# Mutations in a minibinder against a nuclear transport factor 2 family protein

The binder covered a helix and neighbouring strands of a nuclear transport factor 2 family protein from Loigolactobacillus. This surface combined arginines on the helix with aromatic, aliphatic and polar side chains on the strands and an adjoining loop.

Target sequence: MNKAQATQFMTVLYRDVMSRFALDKLDQYFTSNYLQTTNGQQLNYSQVKQHLANLQQNLDHLVFSYFHDVVFDEATQTITVAYQLTATQHNGHQALAEVISIFTFTNDKLSRCHELIIPLMQDDRSFIDLATK

Starting binder, 88 residues: NKLKKIKKRLKKLLKKLKKYYKKVKKLSGGDEDVDDALDVADFYSDNAESIIDSIGSNSKFLKFYERLANDVEEMIRELREILRRLRR

Folding the sequences together gives this model.
Amino acid sequence: MNKAQATQFMTVLYRDVMSRFALDKLDQYFTSNYLQTTNGQQLNYSQVKQHLANLQQNLDHLVFSYFHDVVFDEATQTITVAYQLTATQHNGHQALAEVISIFTFTNDKLSRCHELIIPLMQDDRSFIDLATK
Amino acid sequence: NKLKKIKKRLKKLLKKLKKYYKKVKKLSGGDEDVDDALDVADFYSDNAESIIDSIGSNSKFLKFYERLANDVEEMIRELREILRRLRR
Repeated sequence: MNKAQATQFMTVLYRDVMSRFALDKLDQYFTSNYLQTTNGQQLNYSQVKQHLANLQQNLDHLVFSYFHDVVFDEATQTITVAYQLTATQHNGHQALAEVISIFTFTNDKLSRCHELIIPLMQDDRSFIDLATK
Repeated sequence: NKLKKIKKRLKKLLKKLKKYYKKVKKLSGGDEDVDDALDVADFYSDNAESIIDSIGSNSKFLKFYERLANDVEEMIRELREILRRLRR
């Protein structure tokens, strides 16, 4: 992949999975051995799928500011994205966070992610727990 | 007041984005670059549609909403340019 292709991949991924919760499409974006580390918590493919299902049940929606920073290294097939997100709970509570995620491609699918999610509303530590995949 | 203003702005922009999305999609003919742009427009459309009713009184979210509105406005300009090329 080049930078433009990788960025488009991430856009479609976030639309399908994170905005639309189309969990039946996960295998189009992630390798079966996918490994994600979010705020120090490590999840495999099955655990990520379960976490996303939990988010779908607990949230009205996730909304994204689009990627305000994108860095791509073609030699390592690694994309770094930075963005803000807001989550709206069923009771109307909203949380805001800054996210930096580093993804690695293997055979044009994501095989690894290392990410940090930083709450921007200091009094909502439950959002960190909710947003960690 | 500013939050009320941005909510109105986002509603107008979402309506305009959906209008140009439909026009471009009708003429796309399977062009990969056009379909990629439509996918980005879908991303913005979903995000704007999801958040508009949740815009309330918390000013800490104002910068987030303004960024989203600016991005949607830029996407509309991109779709207009694509539409002009497709009608040529």

All structures and outcomes were computed rather than measured, and may not hold in an experiment. Each trial modified the parent, the best design up to that point. Residues belong to the binder unless assigned to the target.

## Trial 1: I to L at position 51

Leucine came out ahead in the prediction and was kept. Both isomers rested against target V63 from helix 2, so that contact did not explain the gain. Elsewhere, V40 reached target Y66, and S54 replaced S50 in packing against target H61.

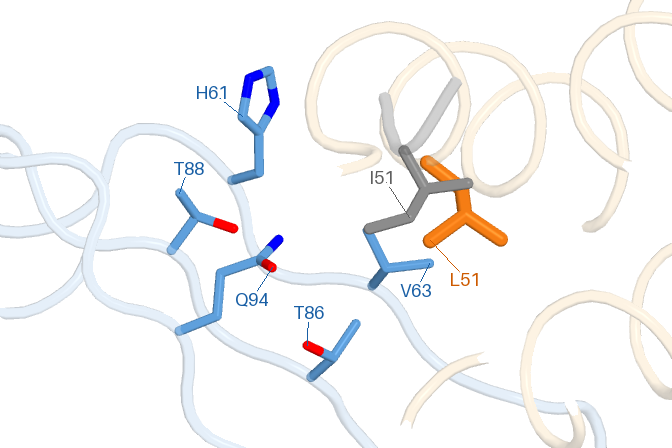
I to L at position 51 near target H61 and V63, with the old side chain gray, the new orange and target residues blue. Only one of the repeated predictions is pictured each time, with dashes for its possible hydrogen bonds; the text counts only contacts that most of the models share.

## Trial 2: V to I at position 40, Y to F at 44, F to L at 64

The prediction put this variant far behind the parent. On helix 3, F64 had spanned target V63, F64, S65, Q84, L85, T86 and L96, whereas leucine reached only target S65 and T86. I40 made only glancing contacts, and F44 stayed against target Y66. Losing the broad ring at 64 was a plausible cause, though not isolated.

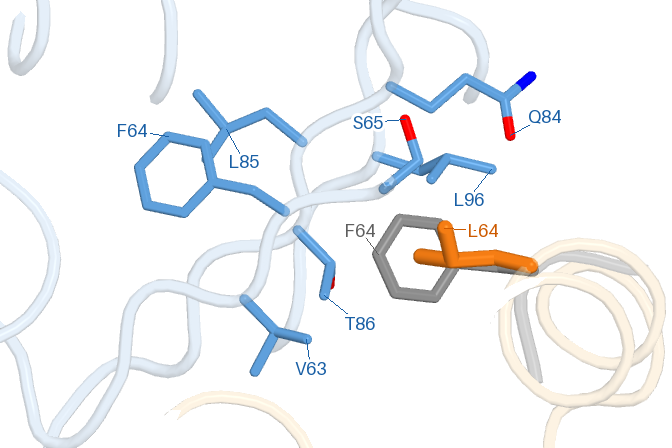
F to L at position 64 near target V63, S65 and T86.

## Trial 3: D to F at position 36

Phenylalanine came out about level and was not kept. This helix 2 residue traded a backbone hydrogen bond with target Q8 for wider packing over target A4, T7 and Q8, perhaps an even exchange.

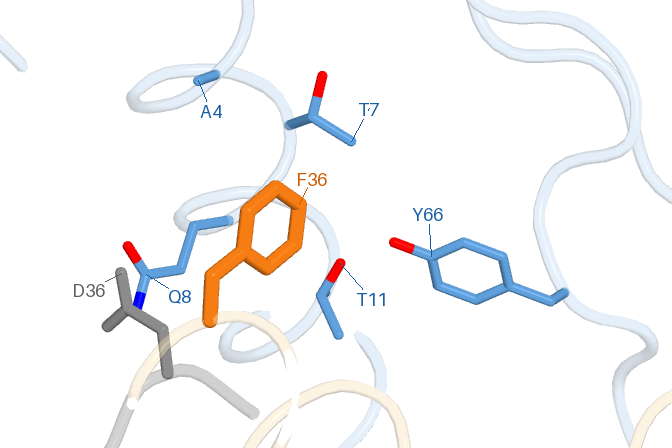
D to F at position 36 near target A4, T7 and Q8.

## Trial 4: D to F at position 36, L to A at 51, K to R at 60

Together these came out ahead in the prediction and formed the new parent. F36 again covered target A4, T7 and Q8, while A51 largely withdrew from target V63. On helix 3, R60 formed a salt bridge with target D123, replacing lysine's hydrogen bond to the backbone of target L120. Since F36 alone had been neutral, the gain probably involved one or both other mutations.

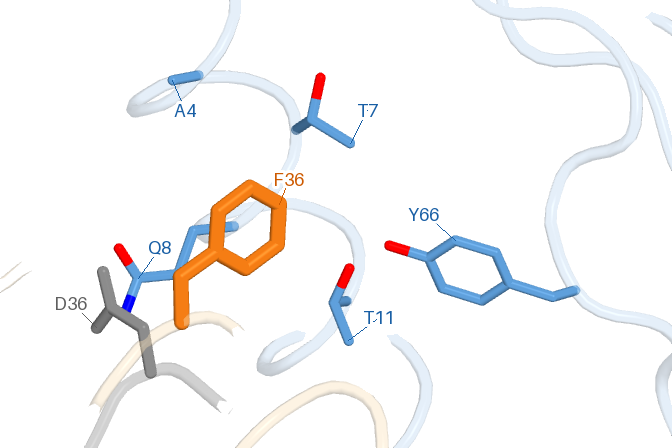
D to F at position 36 beside target A4, T7 and Q8.

## Trial 5: F to Y at position 36, F to L at 43, R to K at 67

This set fell far behind. Y36 hydrogen-bonded to target Y66 but left target A4. On helix 2, L43 still met target F64 and Y66, though without an aromatic face to offer their rings. K67 made no lasting contact, and the R60 salt bridge disappeared. No single mutation could be blamed.

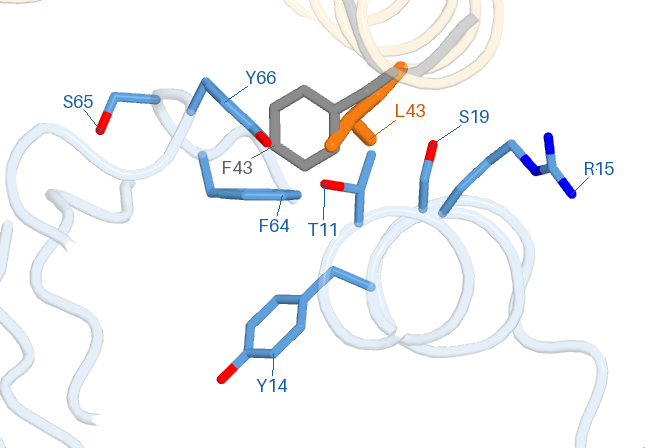
F to L at position 43 near target T11, F64 and Y66.

## Trial 6: D to E at position 42, N to D at 58, F to L at 61

In the prediction these mutations came out ahead, and all were carried forward. On helix 2, the longer glutamate paired with target R20 as well as R15, which may have helped. D58, in a loop, only grazed target Q94. On helix 3, L61 retained target Q94 and L96 but gave up target T86, A95 and M121, suggesting that a ring was dispensable there.

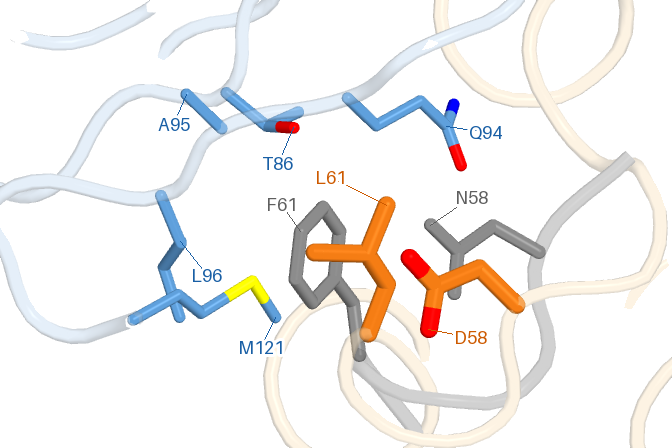
F to L at position 61 and N to D at 58 near target Q94 and L96.

## Trial 7: V to W at position 40, A to Y at 51, Y to N at 65

The variant finished far behind. W40 added target T11 and F67, and Y51 lay against target V63 and T86, while N65 lost a faint contact with target Q94. However, F36 left target A4, and F43 left target S65 and Y66, so the added bulk may have disturbed existing packing.

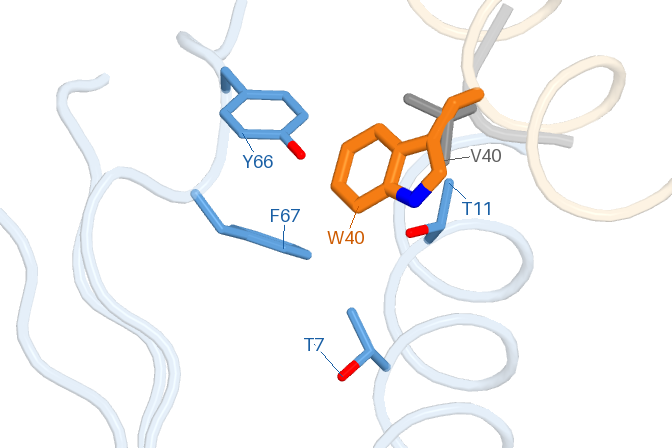
V to W at position 40 near target T11, Y66 and F67.

## Trial 8: D to E at position 39, S to L at 54, L to I at 68

These came out far behind in the prediction. On helix 2, E39 kept the salt bridge to target R15 but lost target Q8 and V12, and L54 gained target T88 but lost a backbone hydrogen bond with target Q94. I68, on helix 3, settled against target S65. The new packing apparently did not repay the losses.

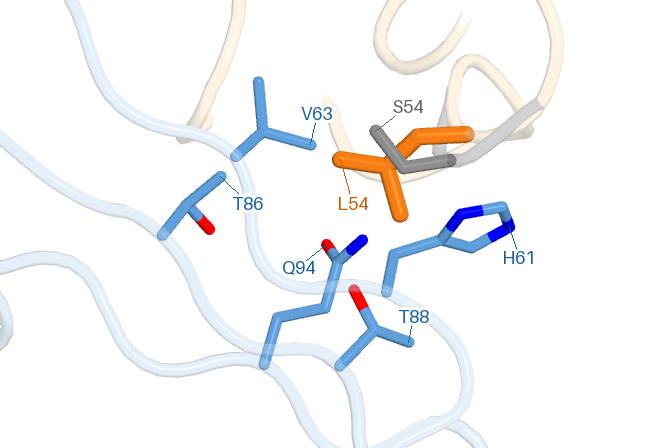
S to L at position 54 near target H61, T88 and Q94.

## Trial 9: Y to W at position 44, D to F at 58, F to V at 64

The prediction left this combination far behind. It could not be placed reliably on the target, so its contacts were unknown. Shrinking F64, which had lain across the target's strands, or enlarging Y44 beside target Y66 might have contributed.

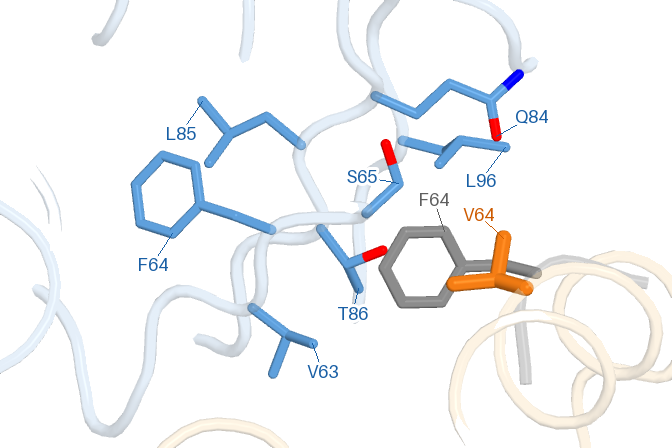
F to V at position 64 near target V63, T86 and L96.

## Trial 10: S to A at position 54

Alanine finished roughly even with the parent, which was retained. Packing against target H61 and the backbone hydrogen bond with target Q94 both survived, suggesting that the serine hydroxyl added little.

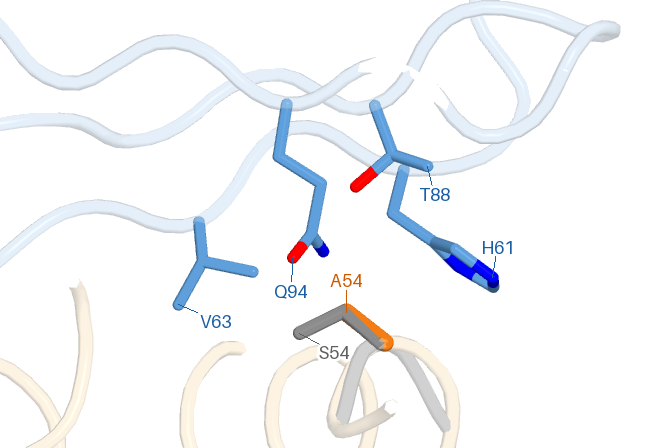
S to A at position 54 near target H61 and Q94.

## Trial 11: D to L at position 35, D to F at 39, F to Y at 43

These helix 2 mutations came out far behind. F39 lay against target V12 and R15 but could supply neither aspartate's salt bridge nor its hydrogen bond. Y43 lost target Y14, F64 and S65, perhaps because its hydroxyl fitted poorly. Position 35 went from marginal contact to none that lasted.

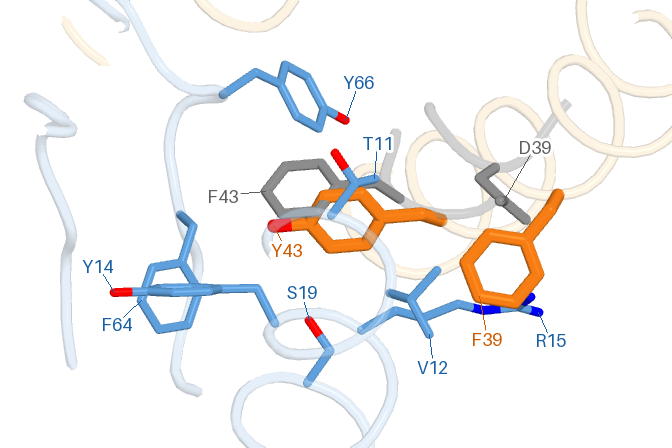
F to Y at position 43 and D to F at 39 near target V12, R15 and Y66.

## Trial 12: D to Y at position 46, A to M at 51, F to L at 64

This design came out behind in the prediction. Y46, on helix 2, leaned on target R15 and R20, but both its own position and E42 lost their salt bridges to target R20. M51 packed against target V63, while L64 held only target T86. Lost charge pairing and reduced strand coverage were both plausible causes.

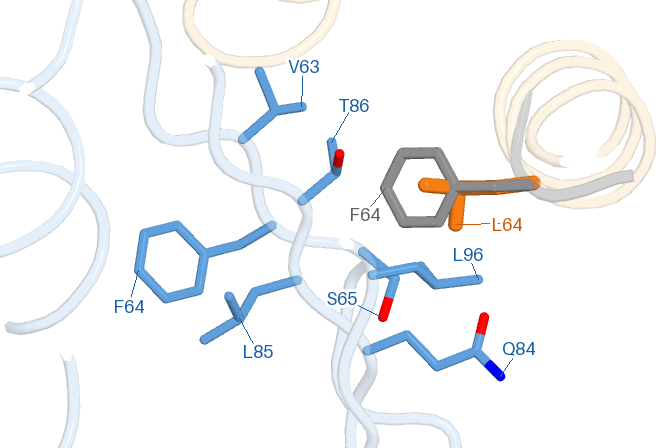
F to L at position 64 near target Q84, T86 and L96.

## Trial 13: L to V at position 61

Valine was about level in the prediction and was not adopted. The shorter side chain kept target Q94 but lost target L96. A new hydrogen bond from Y65 to target Q94 may have compensated.

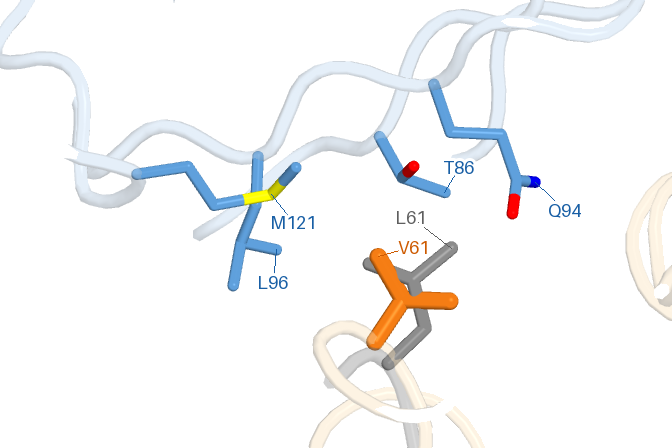
L to V at position 61 near target Q94 and L96.

## Trial 14: D to G at position 39

Glycine came out behind the parent. It removed the hydrogen bond to target Q8, the packing against target V12 and the salt bridge with target R15. This single mutation supported a role for the aspartate, although glycine can also destabilize a helix.

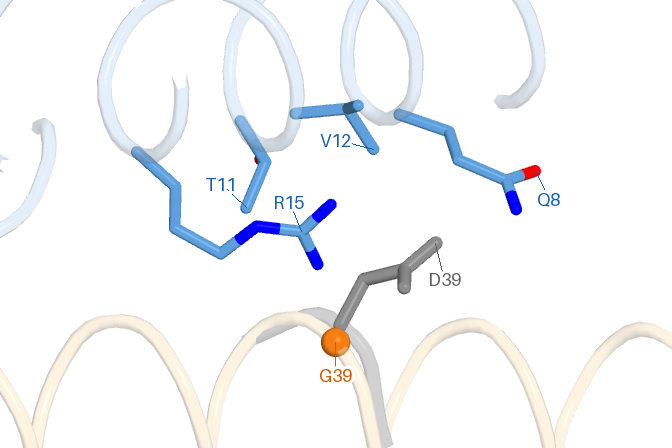
D to G at position 39 near target Q8, V12 and R15.

## Trial 15: F to V at position 36, E to D at 42, D to F at 53

The prediction placed this variant behind. V36 no longer reached target A4 or T7, and F53, on helix 2, replaced a backbone hydrogen bond with target H61 by packing. D42 still paired with target R15 and R20, so the setback probably did not arise from lost salt bridges.

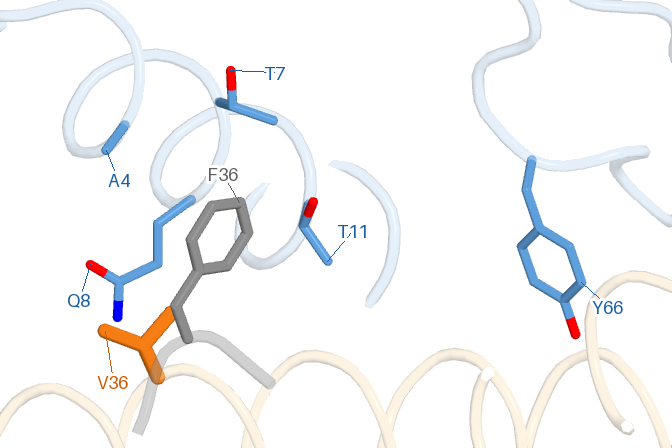
F to V at position 36 near target A4, T7 and Q8.

## Trial 16: E to L at position 42

Leucine came out about even, leaving the parent unchanged. It rested against target R15, but the salt bridges from positions 42 and 39 vanished. Packing along the arginine's hydrocarbon stem may have offset them.

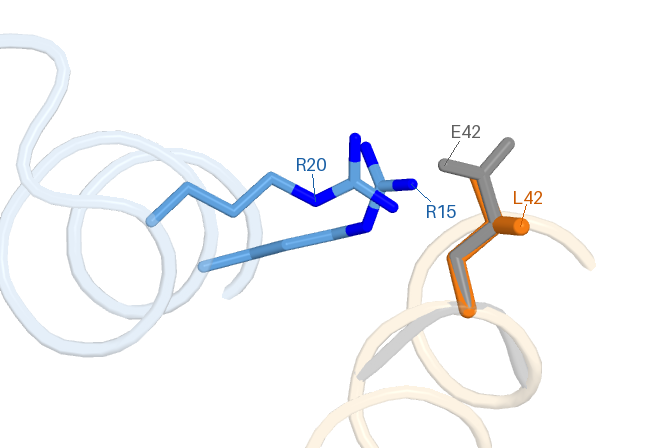
E to L at position 42 near target R15 and R20.

## The resulting design and what the predictions favored

The best design came from trial 6 and stood far ahead of the start in the prediction, with a confidently modelled interface. It carried F36, E42, A51, D58, R60 and L61.

Final binder: NKLKKIKKRLKKLLKKLKKYYKKVKKLSGGDEDVDFALDVAEFYSDNAESAIDSIGSDSRLLKFYERLANDVEEMIRELREILRRLRR

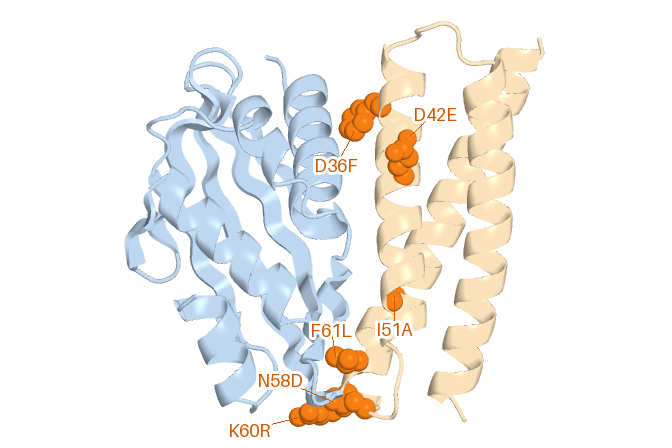
The final complex, with the target pale blue, the binder pale orange and side chains differing from the start as orange spheres.

The predictions favored two phenylalanines at the centre of the interface: F43 against target T11, Y14, F64, S65 and Y66, and F64 across the target's strands. Every variant replacing either fell behind, although each also carried other mutations. Along the target's helix they favored aspartate at 39, with acids at 42 and 46 facing the arginines, though 42 also accepted leucine. F36 extended coverage of that helix but gave no advantage alone. Position 54 accepted serine or alanine, and 61 leucine or valine.

The changes to avoid, by prediction, were replacing D39 or either central ring and, less certainly, adding bulk at 40, 51 or 54.